# Mutating an antibody Fv against an FeS cluster biogenesis protein

The target is an FeS cluster biogenesis domain-containing protein from a SAR202 cluster bacterium.

Target sequence (residues cited without a prefix): MLFKVTNEALAALHHGRVDEGHPEDQVMRVIWDEDDLAFELDFPDMMDMVYKWEGVPVLLVDPEMNRDFGDMTLDVTAQDGTFNFFMTEDESDDEA

Starting Fv (heavy chain H: and light chain L:, each numbered sequentially): VH: EVQLVESGGGLVKPGGSLKLSCTASGFTFEYYAMSWVRQTPEKRLEWVAFIDVDPDNTYYPDTVKGRFTISRDNAENTLYLQMSSLKSEDTAIYYCARETGAVFEYWGLGTTLTVSS VL: DIQMTQSPSSLSASLGGRVTITCKASQDVANWLAWYQHKPGKGPRLLIHYASNLQPGIPSRFSGSGSGRDYSFSISNLEPEDVATYYCLQMLSLTSFGAGTKLELK

This is the structural model for those sequences.
Amino acid sequence: MLFKVTNEALAALHHGRVDEGHPEDQVMRVIWDEDDLAFELDFPDMMDMVYKWEGVPVLLVDPEMNRDFGDMTLDVTAQDGTFNFFMTEDESDDEA
Amino acid sequence: EVQLVESGGGLVKPGGSLKLSCTASGFTFEYYAMSWVRQTPEKRLEWVAFIDVDPDNTYYPDTVKGRFTISRDNAENTLYLQMSSLKSEDTAIYYCARETGAVFEYWGLGTTLTVSS
Amino acid sequence: DIQMTQSPSSLSASLGGRVTITCKASQDVANWLAWYQHKPGKGPRLLIHYASNLQPGIPSRFSGSGSGRDYSFSISNLEPEDVATYYCLQMLSLTSFGAGTKLELK
Repeated sequence: MLFKVTNEALAALHHGRVDEGHPEDQVMRVIWDEDDLAFELDFPDMMDMVYKWEGVPVLLVDPEMNRDFGDMTLDVTAQDGTFNFFMTEDESDDEA
Repeated sequence: EVQLVESGGGLVKPGGSLKLSCTASGFTFEYYAMSWVRQTPEKRLEWVAFIDVDPDNTYYPDTVKGRFTISRDNAENTLYLQMSSLKSEDTAIYYCARETGAVFEYWGLGTTLTVSS
Repeated sequence: DIQMTQSPSSLSASLGGRVTITCKASQDVANWLAWYQHKPGKGPRLLIHYASNLQPGIPSRFSGSGSGRDYSFSISNLEPEDVATYYCLQMLSLTSFGAGTKLELK
């Protein structure tokens, strides 16, 4: 199962990390909170996949999220100076 | 079992080019970010290239930027490192490695590049 | 670019003994630090993740500690199989390794 993150979403997460001054030992974790997408700063765990922008950690994805949403892509739009993150379903064209 | 097998090493003169390959098996290759890491004759480990699950997301240390290009063919479960403008300092054993973004979990056995006049 | 200063560069110890290896980072790496074992003819082997977390299958005689810029790695009850070179690694900003510590048995 593959959880994908667009380059735009990675860059936006990095921008937020720098602009908001996130603690270096914490990274935003994506979670599914009661039927909605949410983010929380958290400490990395050994089982996390760590996504990076320009060599800097920007997103944690745990095995549960990857299992439940592995065929999805995290994307972002910019609206009035804010980033709006959303999930889309991957359009699989492969019998690969 | 996870296996990573590098190939394509050899002897090259300074200024030359060489392309390394790494064939992956035992896991779903396209789900993982990959890196190349080298061990110099002085036994130093140096990271040299990263490629994400999105193949367009790559980055390099300044020492190889502009000379090395990492790429992947997910259909063939193969990672590549195209090296050009080779220098004697590039002499090393080259490993491909699967990473979580925090660690290199699995490594191959390496392939040796020697750059010598 | 984060520099990792690893000490000592080599050491020799007796079976059953204890050794400690240190890494000092040029800036705070916030526990984004791992320890690897490397033997000739093989790829490096991950021992410790996030400064102190032992990888599954690694014996508990291996341990790591530290924070900020200062990290330590220890092996207790040394066995012949521990003859190797050991490296620290930071992955907070890009990736950089310590210079390595060659461990030999007396």

Every structure and outcome here is a model's prediction, and none has been measured experimentally.

## H:Ala102→Gly

What does removing a methyl group from CDR-H3 do? The variant ranks higher and becomes the parent. Both residues only graze target Val50, but contacts shift elsewhere. H:Glu99 gains a salt bridge to Lys52, H:Val53 meets Tyr51, and H:Tyr59 hydrogen-bonds to the Glu54 backbone. The loop's hydrogen bonds to Val50 and Lys52 disappear, as does H:Tyr32's contact with Met49. Glycine's flexibility may let the loop settle differently.

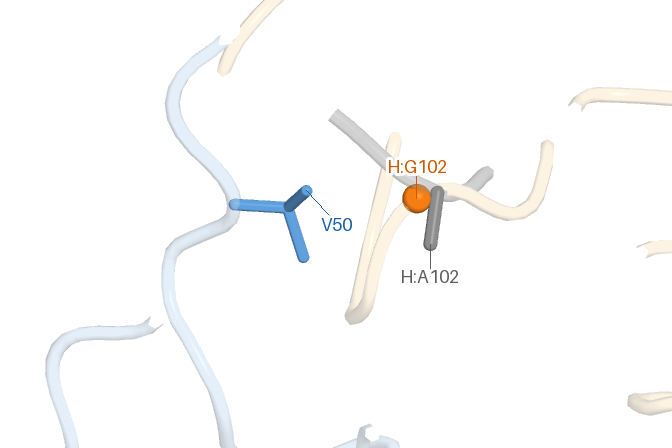
H:Ala102→Gly beside Val50, with the old side chain gray, the new one orange and target residues blue. Dashes in these pictures mark polar contacts in a single prediction; some don't hold up in repeat predictions, and the text doesn't count them.

## H:Glu99→Tyr + H:Thr100→Met

Can this loop take larger, less polar residues? Predicted affinity is far lower. The parent's H:Glu99 pairs with target Lys52 and H:Thr100 rests against Met46, whereas the variant cannot be placed reliably. Losing the charge pair is a plausible cause, though neither mutation is isolated.

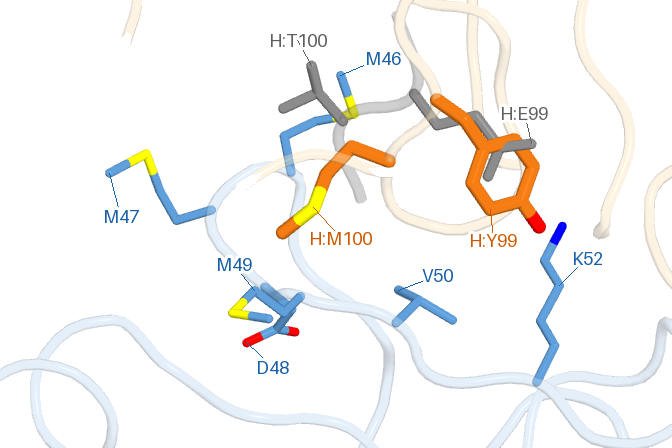
H:Glu99→Tyr + H:Thr100→Met laid onto the parent's pose, near target Met46 and Lys52.

## H:Tyr59→Asn + L:Tyr50→Glu

What if two tyrosines become smaller polar residues? The pair ranks lower. H:Asn59 loses tyrosine's packing and hydrogen bond with target Glu54. L:Glu50 merely brushes Pro44, where the ring covered Pro44 through Met46 and bonded to the Asp45 backbone. Either loss could outweigh a new hydrogen bond from H:Asn57 to the Lys52 backbone.

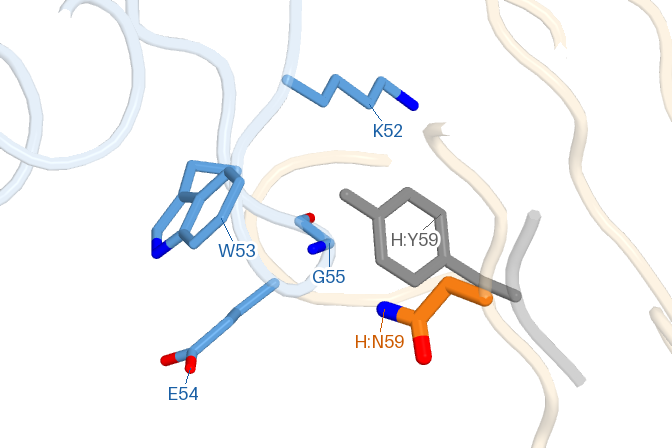
H:Tyr59→Asn beside target Lys52 through Gly55.

## H:Gly101→Leu

Is there room for a side chain here? With leucine, the design ranks far lower. H:Gly101 makes a backbone hydrogen bond with target Asp48, and the variant has no dependable pose. So close an approach probably leaves little space for bulk.

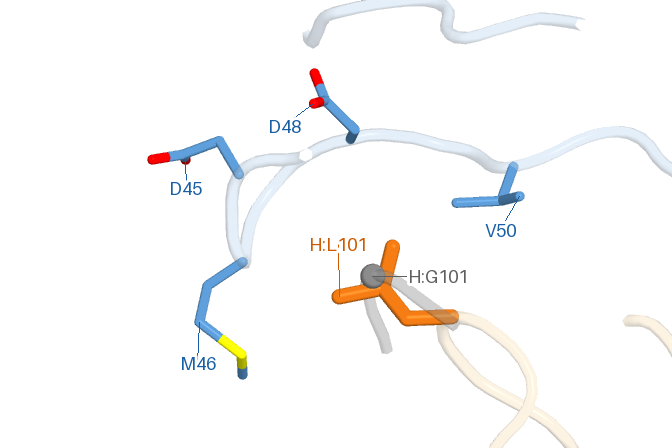
H:Gly101→Leu near target Met46, Asp48 and Val50.

## H:Tyr31→Asp

How does an acid fare at this CDR-H1 position? Predicted affinity is lower. Tyrosine lies against target Met1 and Leu2, while aspartate scarcely reaches Leu2. A short, charged side chain seems a poor partner for these hydrophobic residues.

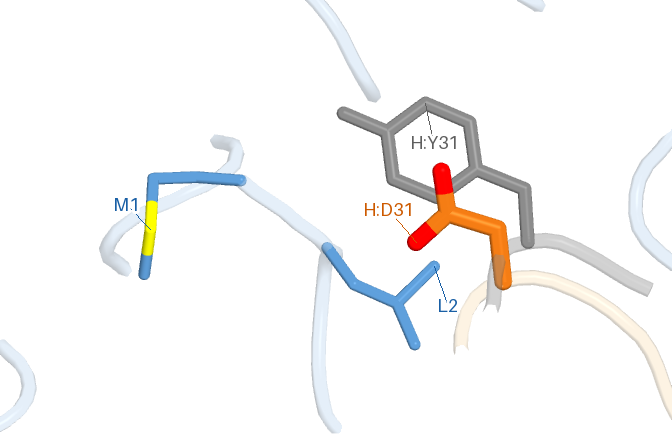
H:Tyr31→Asp beside target Met1 and Leu2.

## H:Tyr59→Ser + H:Glu99→Leu

What happens with serine in CDR-H2 and leucine in CDR-H3? The variant ranks far lower. It gives up both the ring against target Glu54 and the charge facing Lys52, and its placement is uncertain. As before, removing H:Glu99 accompanies a large drop, which suggests without proving that the salt bridge matters.

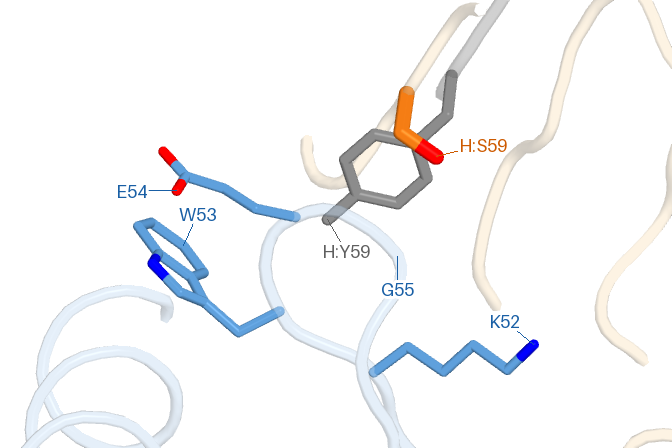
H:Tyr59→Ser near target Lys52 through Gly55.

## L:Tyr50→Ile

Can a branched hydrocarbon replace this ring? Predicted affinity is much lower. The parent's tyrosine spans target Pro44 through Met46 and hydrogen-bonds to the Asp45 backbone. Isoleucine has neither a flat face nor a hydroxyl, which may be why no reliable complex emerges.

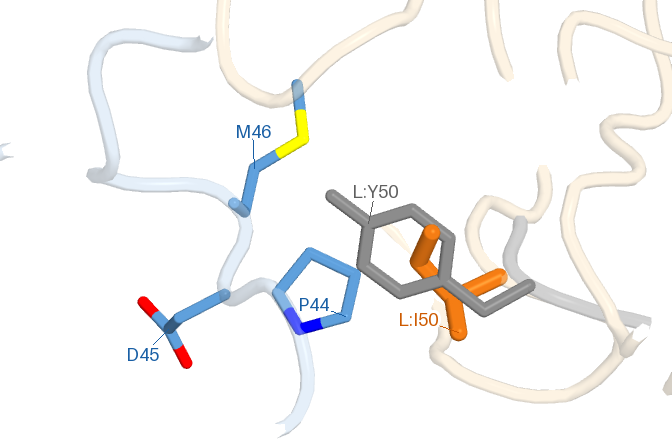
L:Tyr50→Ile beside target Pro44, Asp45 and Met46.

## H:Tyr59→Asp + L:Thr95→Asp

What do two added aspartates do? Together they rank higher, and both are carried forward. L:Asp95 forms a second salt bridge to target Lys52, where threonine had no steady contact. H:Asp59 still touches Glu54, but its hydrogen bond moves to the Gly55 backbone. H:Asn57 also bonds to the Lys52 backbone, and L:Leu94 settles against Gly55. The extra charge pair is an appealing explanation, but the mutations' effects cannot be separated.

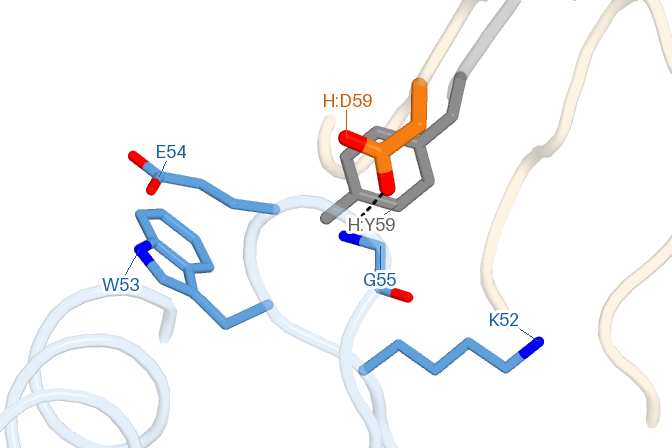
H:Tyr59→Asp beside target Lys52 through Gly55.

## H:Val53→Ile

Does one more carbon matter? The rank is about the same, so the parent stays. Both side chains touch target Leu2, Met49 and Tyr51, a patch that apparently accepts either. A new hydrogen bond from H:Asp52 to the Lys52 backbone brings no evident benefit.

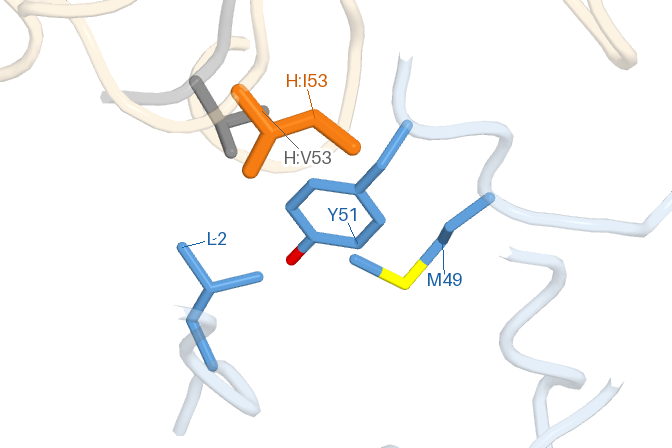
H:Val53→Ile among target Leu2, Met49 and Tyr51.

## H:Tyr31→Asp + H:Asp59→Tyr

What if a ring and an acid trade places? The exchange ranks lower. H:Asp31 keeps contact with target Leu2 but loses the packing and hydrogen bond at Met1. H:Tyr59 swaps the Gly55 bond for bonds to the Lys52 and Glu54 backbones and reaches Trp53. H:Tyr31→Asp ranks lower alone on the earlier parent, so it probably contributes here.

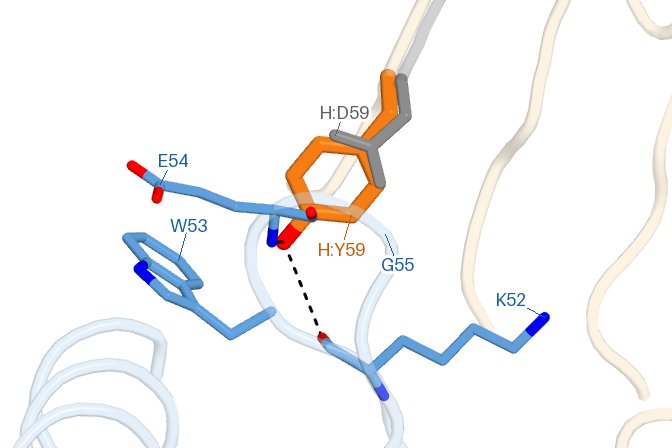
H:Asp59→Tyr near target Lys52 through Gly55.

## L:Met91→Trp

How does a large aromatic residue fare in CDR-L3? Predicted affinity is far higher, making this the new parent. Methionine hardly reaches target Pro57, while tryptophan lies against both Pro44 and Pro57. Aromatic faces pair well with proline rings, which likely explains the gain. Elsewhere, L:Trp32 reaches Asp25, L:Leu46 meets Met46 and the H:Gly102 backbone bonds to Lys52, while L:Tyr50 releases Asp45 and H:Val53 leaves Tyr51.

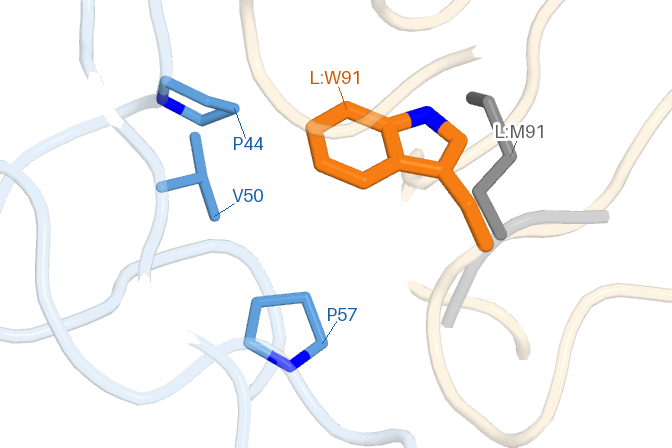
L:Met91→Trp beside target Pro44, Val50 and Pro57.

## H:Asp59→His

Does this position need its negative charge? Predicted affinity is essentially unchanged, and aspartate stays. Histidine touches target Glu54 and Gly55 without aspartate's hydrogen bond, and H:Val53 regains Tyr51. Neither the charge nor that bond appears essential.

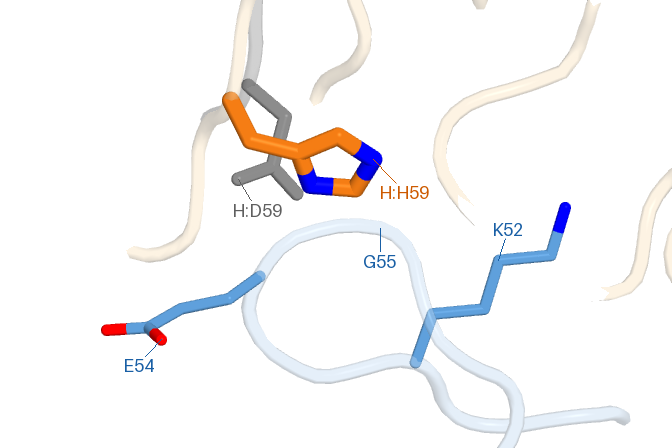
H:Asp59→His near target Lys52, Glu54 and Gly55.

## H:Asp59→Tyr + L:Trp91→His

What follows from adding one ring and shrinking another? The variant ranks far lower. L:His91 loses target Pro44 and only skims Pro57, and nearby contacts with Asp25, Pro44 and Lys52 disappear. H:Tyr59 touches Trp53 and Glu54, bonding to the Glu54 backbone instead of Gly55. Uncovering the prolines seems the likelier cause, although neither mutation is tested alone.

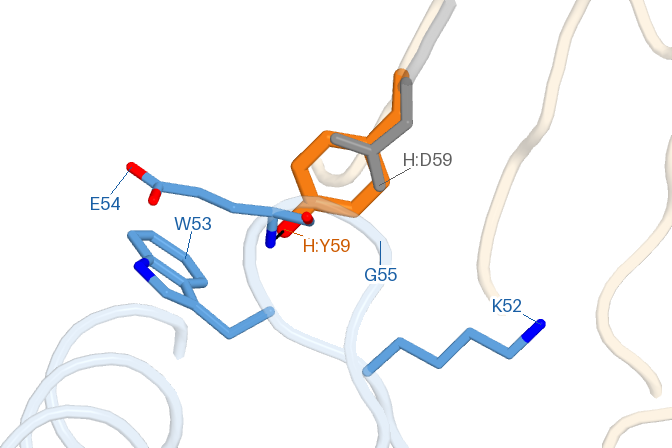
H:Asp59→Tyr beside target Lys52 through Gly55.

## L:Asn53→Asp

Does a charge at this CDR-L2 position make a difference? The variant ranks about level with the parent and is not kept. Both residues only graze target Pro44, so the position probably contributes little.

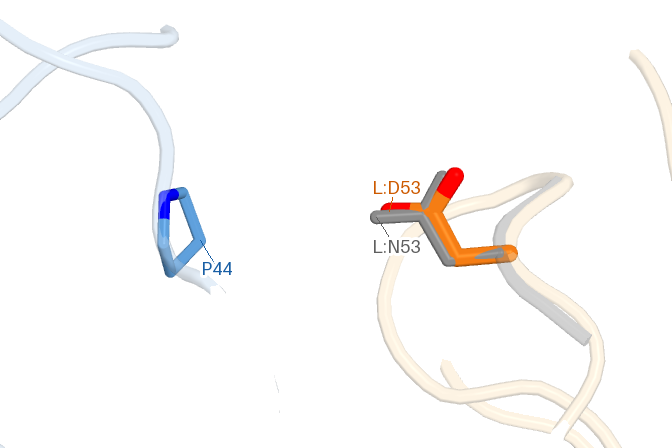
L:Asn53→Asp near target Pro44.

## L:Ala30→Arg

How does a long, positive side chain fare in CDR-L1? It ranks lower. Alanine fits against target Glu24 and Asp25, but arginine touches only Glu24 and forms no salt bridge. L:Trp32 also loses Asp25. The added bulk may disturb a close fit despite the complementary charges.

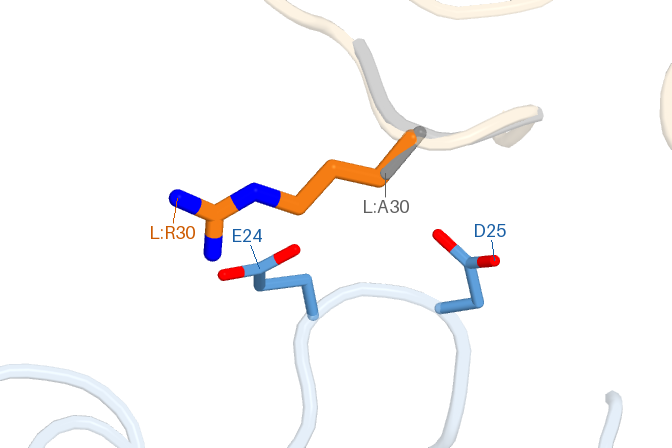
L:Ala30→Arg beside target Glu24 and Asp25.

## H:Asp59→Asn + H:Gly101→Arg

What if the heavy chain loses an acid and gains a base? Predicted affinity is far lower. H:Arg101 bonds to the target's Met46 backbone and touches Met47, but glycine's bond to Asp48 is gone. H:Asn59 keeps Glu54 and loses the Gly55 bond. New contacts appear elsewhere, while H:Phe50, H:Val53 and H:Thr100 lose packing. Given the leucine result, replacing glycine is the main suspect.

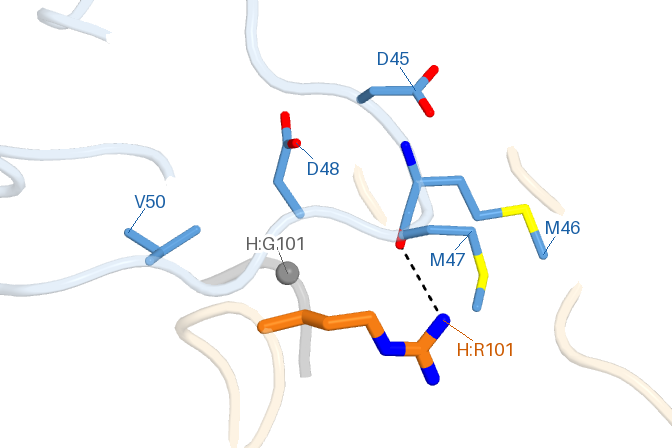
H:Gly101→Arg near target Met46, Met47 and Asp48.

## H:Thr100→Arg

Does arginine fit one position earlier? Predicted affinity stays about the same, and the parent is retained. Arginine keeps threonine's contact with target Met46 and adds Met47. H:Gly101 gains a backbone bond to Met46, and H:Val53 meets Tyr51. The contacts do not explain why these additions bring no gain.

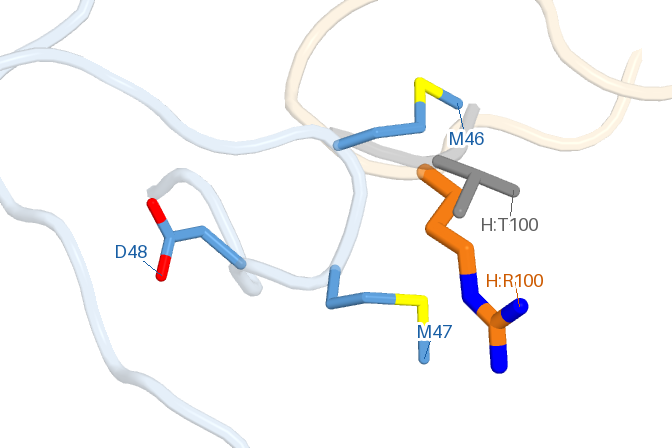
H:Thr100→Arg beside target Met46, Met47 and Asp48.

## The resulting design

The best design carries H:Ala102→Gly + H:Tyr59→Asp + L:Thr95→Asp + L:Met91→Trp. It ranks far higher than the start, and its interface is predicted with confidence.

Its sequence: VH: EVQLVESGGGLVKPGGSLKLSCTASGFTFEYYAMSWVRQTPEKRLEWVAFIDVDPDNTDYPDTVKGRFTISRDNAENTLYLQMSSLKSEDTAIYYCARETGGVFEYWGLGTTLTVSS VL: DIQMTQSPSSLSASLGGRVTITCKASQDVANWLAWYQHKPGKGPRLLIHYASNLQPGIPSRFSGSGSGRDYSFSISNLEPEDVATYYCLQWLSLDSFGAGTKLELK

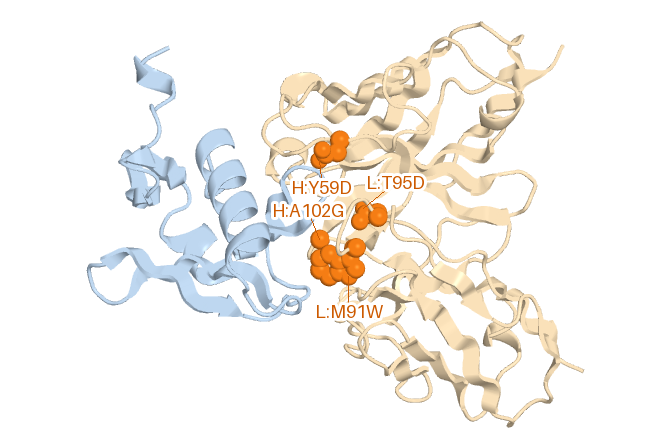
The whole complex, with the target pale blue, the binder pale orange and side chains that differ from the start as orange spheres.

## What this target wants from a binder

The predictions favor large aromatic side chains around target Pro44 and Pro57. L:Trp91 and L:Trp32 cover both, and L:Tyr50 lies against Phe43 and Pro44. Another ring, H:Tyr31, suits Met1 and Leu2.

They also favor designs with acids at H:99 and L:95 facing Lys52, though neither position is mutated alone. Glycine is preferred at H:101 and H:102, where the loop's backbone bonds to the target, and a small residue at L:30.

The changes to avoid are adding bulk at H:101 or L:30, replacing the rings at H:31, L:50 or L:91, and probably removing the charge at H:99. Positions H:53, H:59, H:100 and L:53 each tolerate a substitution with little change in predicted affinity, even when it adds contacts.